The target was a fibronectin type III-like domain-containing protein from an uncultured Acetatifactor sp., possibly just one domain of it.

Target sequence: YTSFSYSDLKIQGDGIAAPAVEKGAAVKVSFTVTNTGSCFGEETAQLYLRDLVSSTVKPGKELAGFKKVALHPGESRRVEFAVGSRQLRTLNRNLQWHVEPGGFRVMVGDNAADILLTGEFMLQA

Starting minibinder sequence: HLTELQKFIIEFQERQTKIVIEESKPGQEISDEVWDAIEKGEEAIVIAFKKGSEEAQKAIDKALKEILEIVRSQ

Co-folded model of the target and the binder:
Amino acid sequence: YTSFSYSDLKIQGDGIAAPAVEKGAAVKVSFTVTNTGSCFGEETAQLYLRDLVSSTVKPGKELAGFKKVALHPGESRRVEFAVGSRQLRTLNRNLQWHVEPGGFRVMVGDNAADILLTGEFMLQA
Amino acid sequence: HLTELQKFIIEFQERQTKIVIEESKPGQEISDEVWDAIEKGEEAIVIAFKKGSEEAQKAIDKALKEILEIVRSQ
Repeated sequence: YTSFSYSDLKIQGDGIAAPAVEKGAAVKVSFTVTNTGSCFGEETAQLYLRDLVSSTVKPGKELAGFKKVALHPGESRRVEFAVGSRQLRTLNRNLQWHVEPGGFRVMVGDNAADILLTGEFMLQA
Repeated sequence: HLTELQKFIIEFQERQTKIVIEESKPGQEISDEVWDAIEKGEEAIVIAFKKGSEEAQKAIDKALKEILEIVRSQ
């Protein structure tokens, strides 16, 4: 049983076009996880997304990725996620999956209920 | 109808998220195969919903079982 801290959230790709995401472009999200306790432990670092403005009803958070990292006391690890069409797509009014332009919140934590870092990015039309 | 369909998608997403996180091994991330299964499950739920709510629920249960099998095989 140990403690972990999260720091240094970076988002690369703010302002890329939604059509480019449909063609394979991705927003890169990274952050650092540190074991701040005195014991070896494993942390499940989780990335969640929220569409700030949606043309359809969506959950408040959707899992966009996770990584289980095993860290010795004092050890840090950089964790990176590619947020592409798989993570950003939503149902439109015609019941089709699309990536829509708009703002998104990035939420990072050790579970869906315990968010430790937040950031935001925009997809362009 | 879209609001009702989205309720089934939300249930699926919450339950598959729990499976994927809890059943994955140390050091793992969501693999392309698991993402493919999630996406196919979502598509199947949309198709089944057009047939009725019972069909949508059955599609959820089937998709979750398939995802569990894939995660455990890795």

Every structure and every effect on binding described here was computed from a model of the interface, and none was measured.

The binder mutant E29M left predicted binding unchanged. In the loop between helices 1 and 2, glutamate had formed a salt bridge with the target's K67. Methionine lay against K67 and F81 instead, so nonpolar contact may have made up for the lost charge pair. The starting design remained the reference, the design to beat.

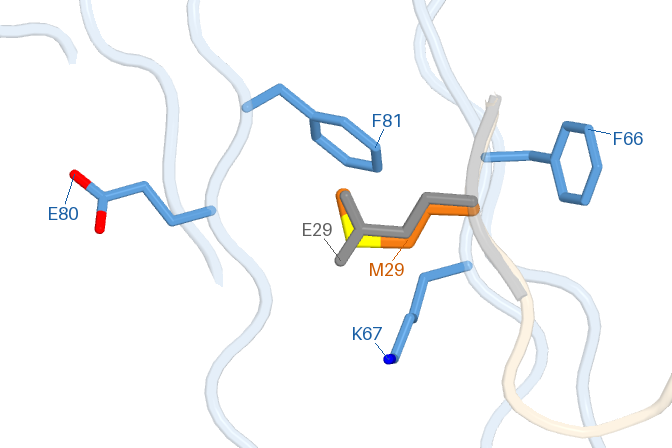
E29M beside the target's F66, K67, E80 and F81, with the old side chain gray, the new one orange and target residues blue. In every panel, a dashed line is a polar contact in that particular model; the description keeps to bonds found in a majority of the models.

Q16Y came out ahead in the prediction and became the reference. Neither glutamine nor tyrosine at this helix 1 position made lasting contact with the target, so the contacts did not explain the gain.

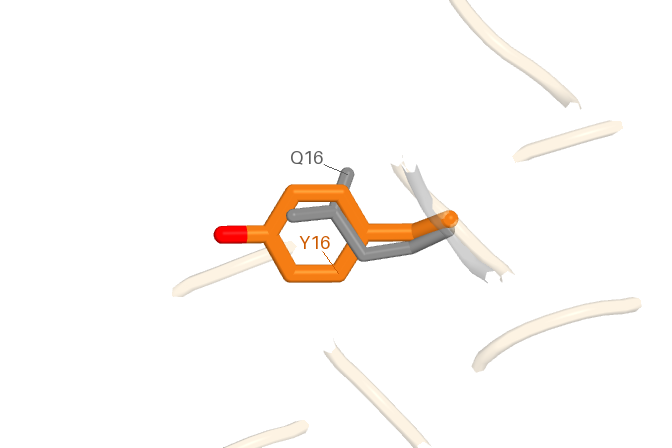
Q16Y, with no target residue near enough to draw.

With T3S, predicted binding stayed level. This loop threonine had only grazed the target's V57, and serine made no regular contact, so the missing methyl group apparently mattered little.

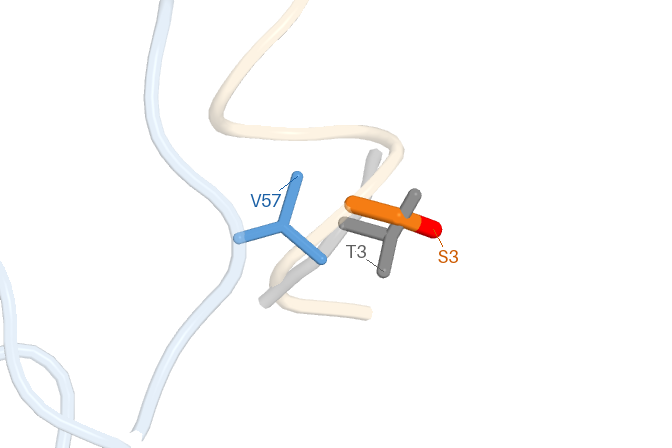
T3S near the target's V57.

I21L made no real difference to predicted binding. Leucine, a hydrophobic side chain of the same size, kept this helix 1 position against the target's Q46 and F66. A backbone hydrogen bond to the target's K68 disappeared at no evident cost.

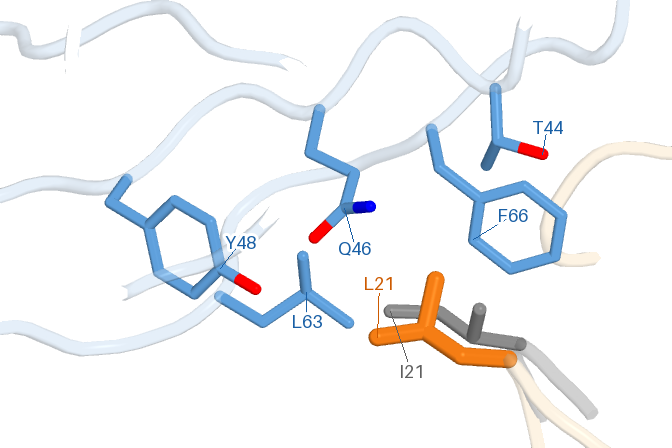
I21L with the target's T44, Q46, Y48, L63 and F66.

V20F fell behind in the prediction. On helix 1, valine had rested on the target's F66, and phenylalanine reached L63 as well. The binder's neighboring loop gained contacts with the target's G65 and K68, but its I21 lost hold of the target's Q46 and F66. The ring may have crowded out a more useful neighbor.

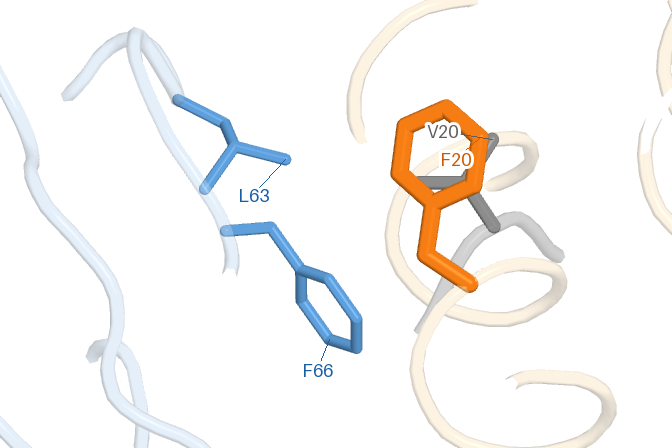
V20F with the target's L63 and F66.

Predicted binding was reduced by I21M. Methionine kept isoleucine's contacts with the target's Q46, F66 and K68 and added T44, while the binder's E39 gained a backbone hydrogen bond to the target's R89. These changes did not account for the loss, though a long, flexible chain may suit the site less well than a compact, branched one.

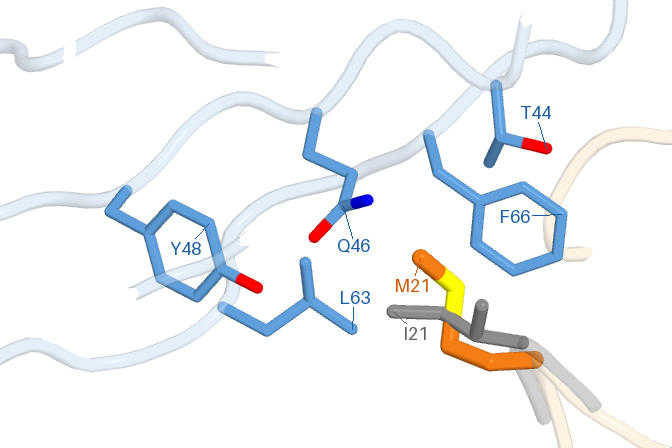
I21M among the target's T44, Q46, Y48, L63 and F66.

E43I greatly improved predicted binding and was carried forward. This helix 2 position gave up a salt bridge with the target's R89 and settled against L91, a leucine that plausibly favored a nonpolar partner. The binder's E39 took over the bridge to R89 and met the target's W97, and the binder's T17 reached the target's Y48. Meanwhile, the binder's L5 and I9 left the target's L91, L95 and W97, so the gain may have reflected a broader rearrangement.

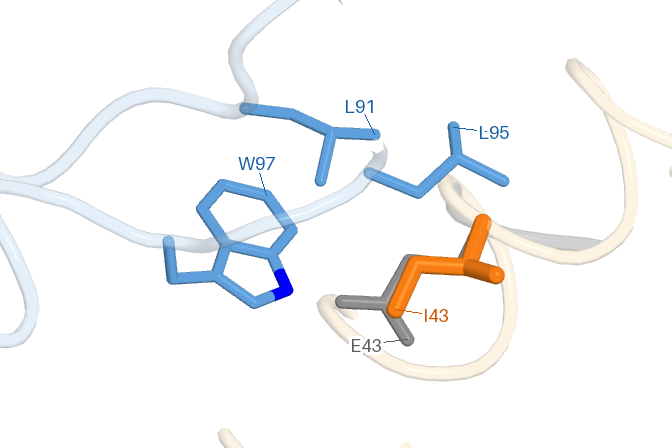
E43I with the target's L91, L95 and W97, the old binder laid onto the new pose.

Q6E came out even with the reference in the prediction. Glutamine on helix 1 had leaned on the target's V57, whereas glutamate found no consistent partner, which suggested that this contact contributed little.

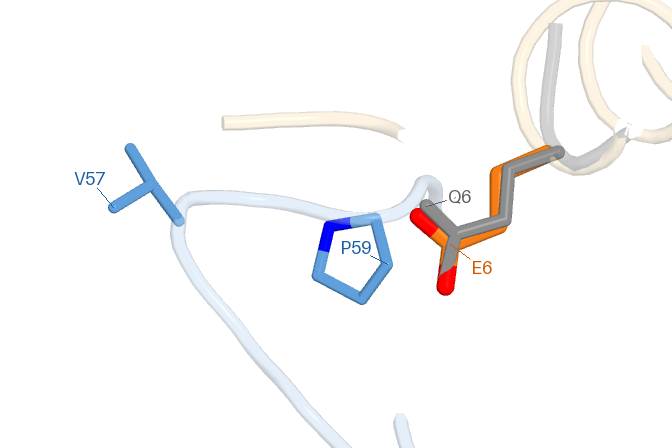
Q6E near the target's V57 and P59.

I21Y came out far behind in the prediction. Isoleucine had touched the target's Q46, L63 and F66, with a backbone hydrogen bond to K68. Tyrosine met only T44 and Q46, and the binder's T17 also lost the target's Y48. The ring was probably too bulky to sit against the hydrophobic patch.

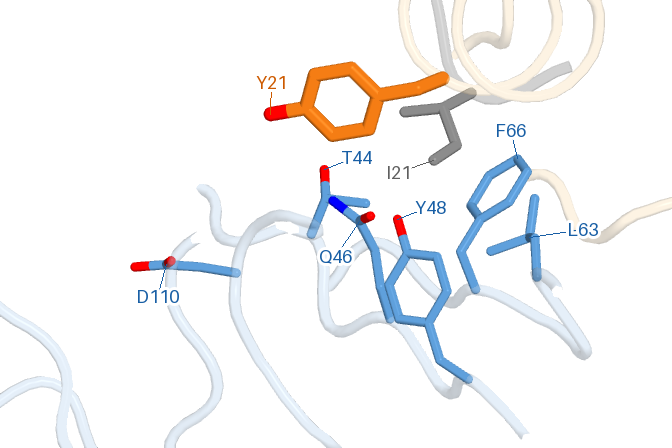
I21Y with the target's T44, Q46, Y48, L63, F66 and D110.

Predicted binding dropped sharply with E39V. Glutamate on helix 2 had formed salt bridges with the target's R86 and R89. Valine still touched the target's R89 and W97, but its side chain could offer arginine no polar partner, a likely source of the penalty. Elsewhere, the binder's W35 gained the target's A64, and its V46 lost the target's L95.

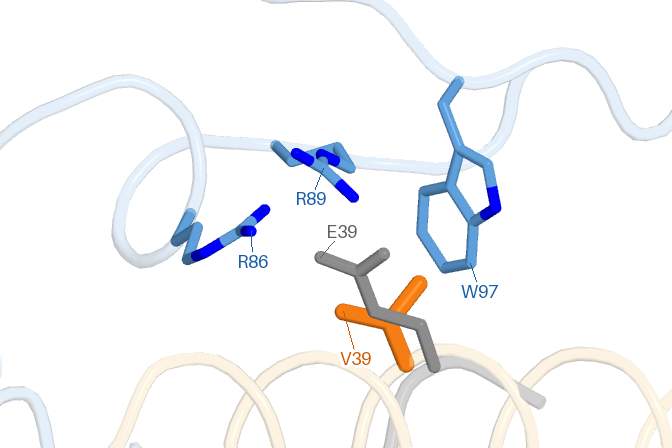
E39V with the target's R86, R89 and W97.

Q74E had no appreciable effect on predicted binding. At the binder's C-terminus, neither side chain engaged the target in any sustained way.

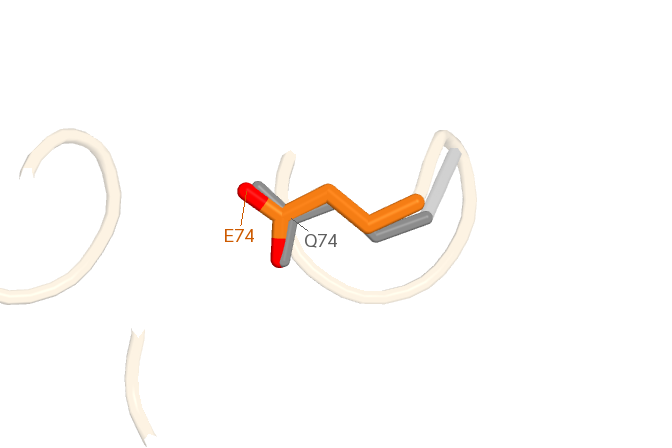
Q74E, with no target residue within drawing range.

For I10L, predicted binding was also unchanged. Both side chains sat against the target's P59 from helix 1, and the proline ring seemed to accept either hydrophobic shape.

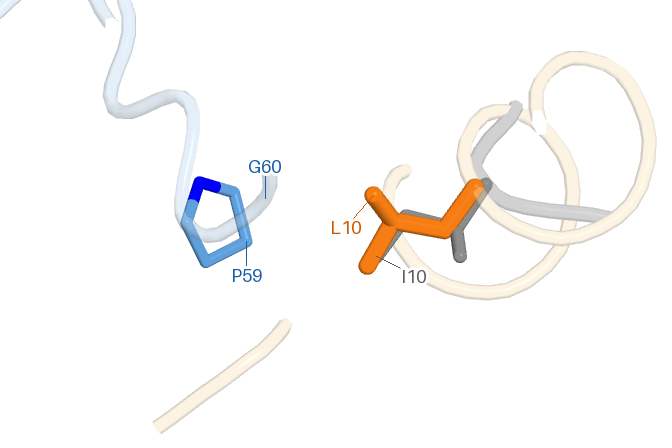
I10L beside the target's P59 and G60.

D36F strongly reduced predicted binding. Aspartate on helix 2 had paired with the target's R86, and with phenylalanine the binder could no longer be placed reliably on the target. The lost salt bridge, the added bulk or both may have been responsible.

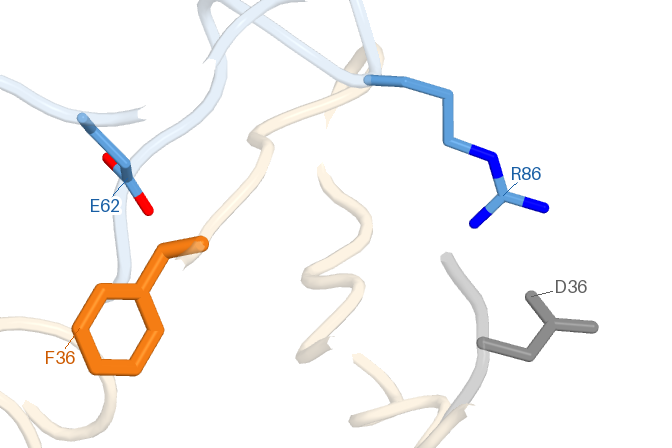
D36F with the target's E62 and R86, the mutant laid onto the earlier design's pose.

The prediction for Q28A matched that for the reference. Glutamine and alanine alike only brushed the target's F66 from the connecting loop, so shortening the side chain gave up little.

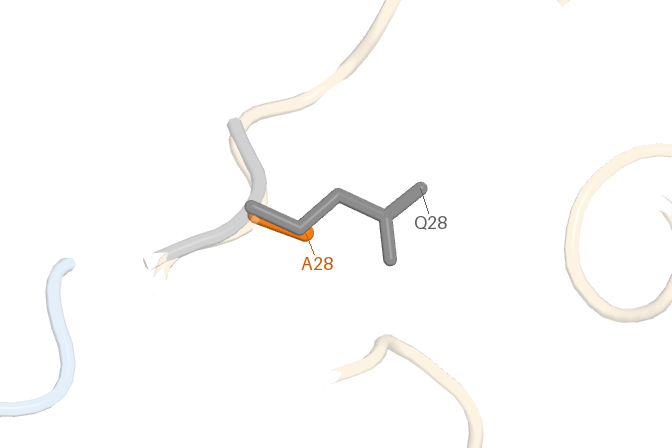
Q28A, with no target residue close enough to show.

T17W finished well behind in the prediction. Threonine on helix 1 had nestled against the target's Y48 and L63. Tryptophan spread along L63, A64, G65 and F66 and hydrogen-bonded to the L63 backbone, but it lost Y48, and the binder's Q13 and E42 drew away from the target's E62. Despite its wider reach, the large ring may have wedged the surfaces apart.

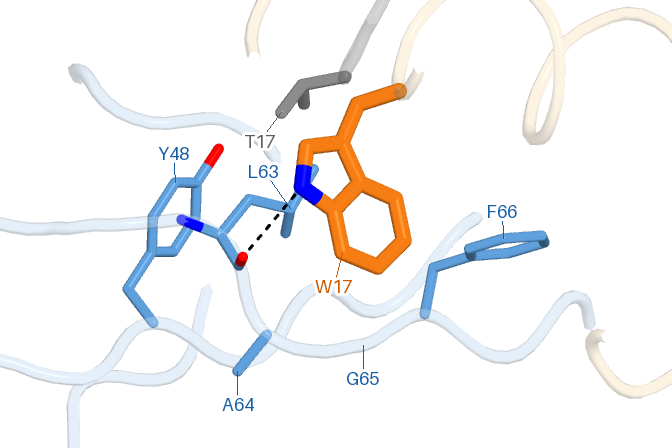
T17W with the target's Y48, L63, A64, G65 and F66.

E42K improved predicted binding, and this mutant became the reference. Glutamate on helix 2 had sat close to the like-charged E62 of the target. Lysine formed a salt bridge there, hydrogen-bonded to the target's V57 backbone and kept contact with W97. Turning repulsion into attraction probably outweighed its proximity to the target's positive K58. The binder's L5, Q6 and I9 also gained contacts with the target's S55 to V57 loop, although its V46 lost the target's L95.

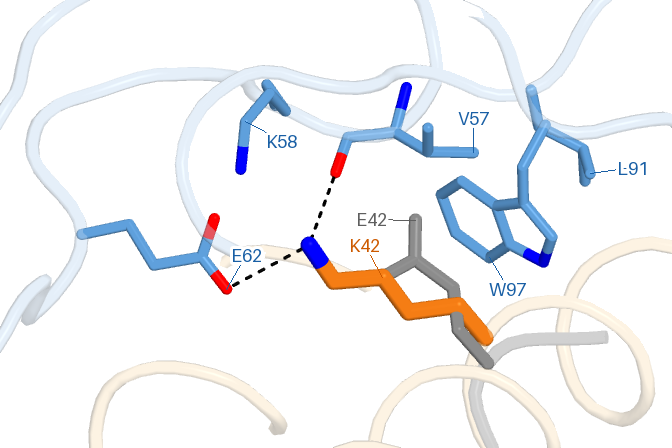
E42K with the target's V57, K58, E62, L91 and W97.

D32E neither raised nor lowered predicted binding. The longer acid on helix 2 kept the salt bridge to the target's R86 while losing a backbone hydrogen bond to it, suggesting that the hydrogen bond was dispensable.

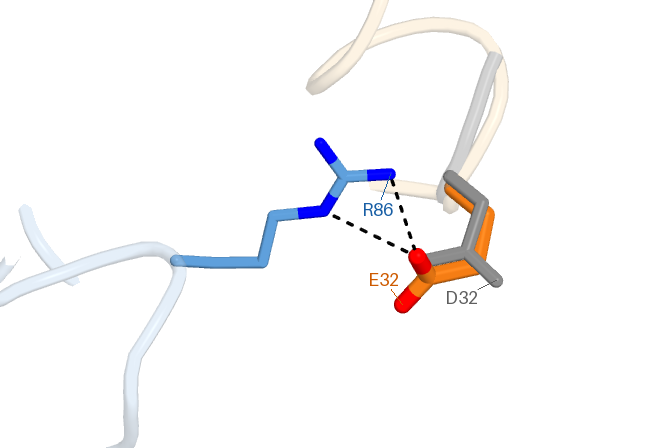
D32E beside the target's R86.

With I21D, predicted binding was much reduced. Isoleucine had lain against the target's Q46, L63 and F66, whereas aspartate only skimmed T44, Q46 and K68. The binder shifted, and its L5 and Q6 lost their contacts with the target's S55, T56 and P59. A short, charged side chain was presumably a poor match for the hydrophobic patch.

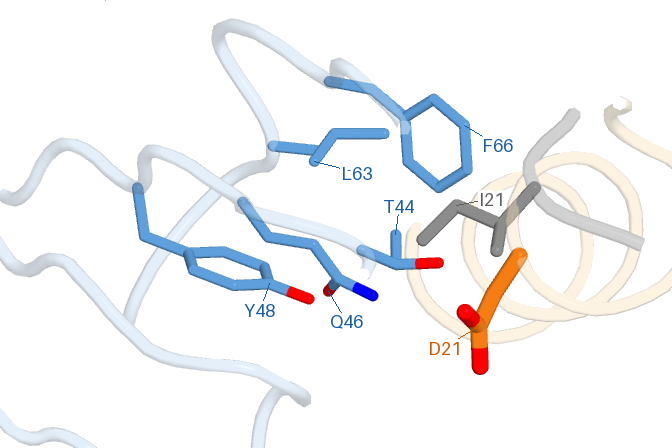
I21D with the target's T44, Q46, Y48, L63 and F66.

E39S left predicted binding about where it was. Serine gave up the salt bridges to the target's R86 and R89, but it hydrogen-bonded to R89 and still touched W97, while the binder's D32 lay closer against R86. Set beside the valine mutant, made on an earlier reference, this suggested that position 39 needed a polar group more than a charge.

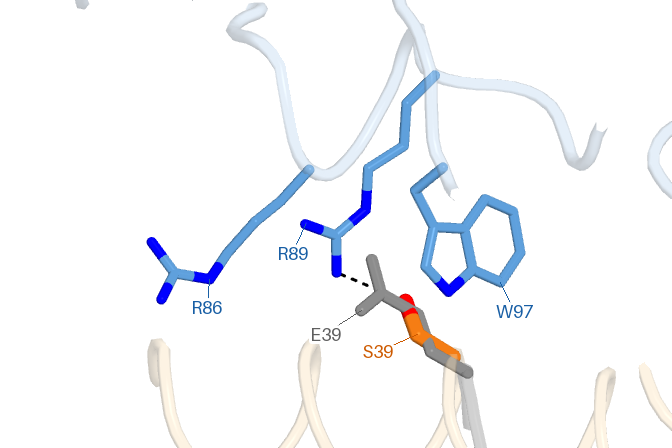
E39S with the target's R86, R89 and W97.

The best design carried Q16Y+E42K+E43I and came out far ahead of the start in the prediction, with a confidently modelled interface. In this complex the binder's Y16 hydrogen-bonded to the target's E62, a contact not seen when that edit was first made.

Final sequence: HLTELQKFIIEFQERYTKIVIEESKPGQEISDEVWDAIEKGKIAIVIAFKKGSEEAQKAIDKALKEILEIVRSQ

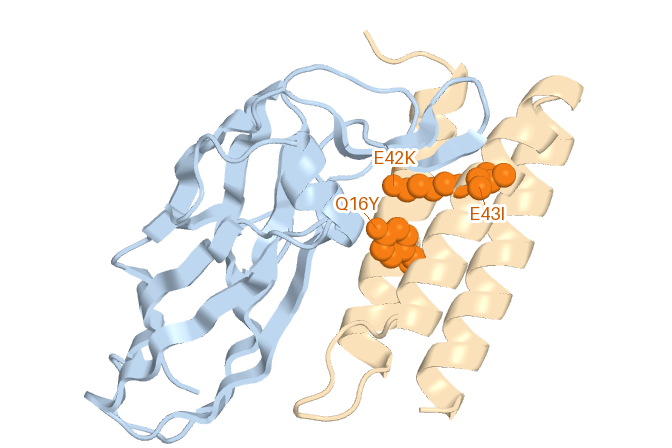
The whole final complex, with the target pale blue, the binder pale orange and side chains that differ from the start as orange spheres.

Against the target's Y48, L63 and F66, the predictions favored modestly sized side chains on helix 1: threonine at binder position 17, valine at 20, and isoleucine or leucine at 21. Aromatic rings were disfavored at each of these positions, even when they touched more of the target, as were methionine and aspartate at 21. Nearby, tyrosine was preferred to glutamine at binder position 16, and either isoleucine or leucine served at 10 against the target's P59.

On helix 2, the predictions favored matching each side chain to its local partner. That meant hydrophobic isoleucine at binder position 43 by the target's L91 and W97, and lysine rather than an acid at 42 opposite the target's E62. Facing the target's R86 and R89, they favored aspartate at binder position 36, accepted either acid at 32, and allowed glutamate or serine at 39. The substitutions to avoid there were phenylalanine at 36 and valine at 39, which removed polar partners from those arginines. Binder positions 3, 6, 28, 29 and 74 tolerated the edits tried, with no predicted gain.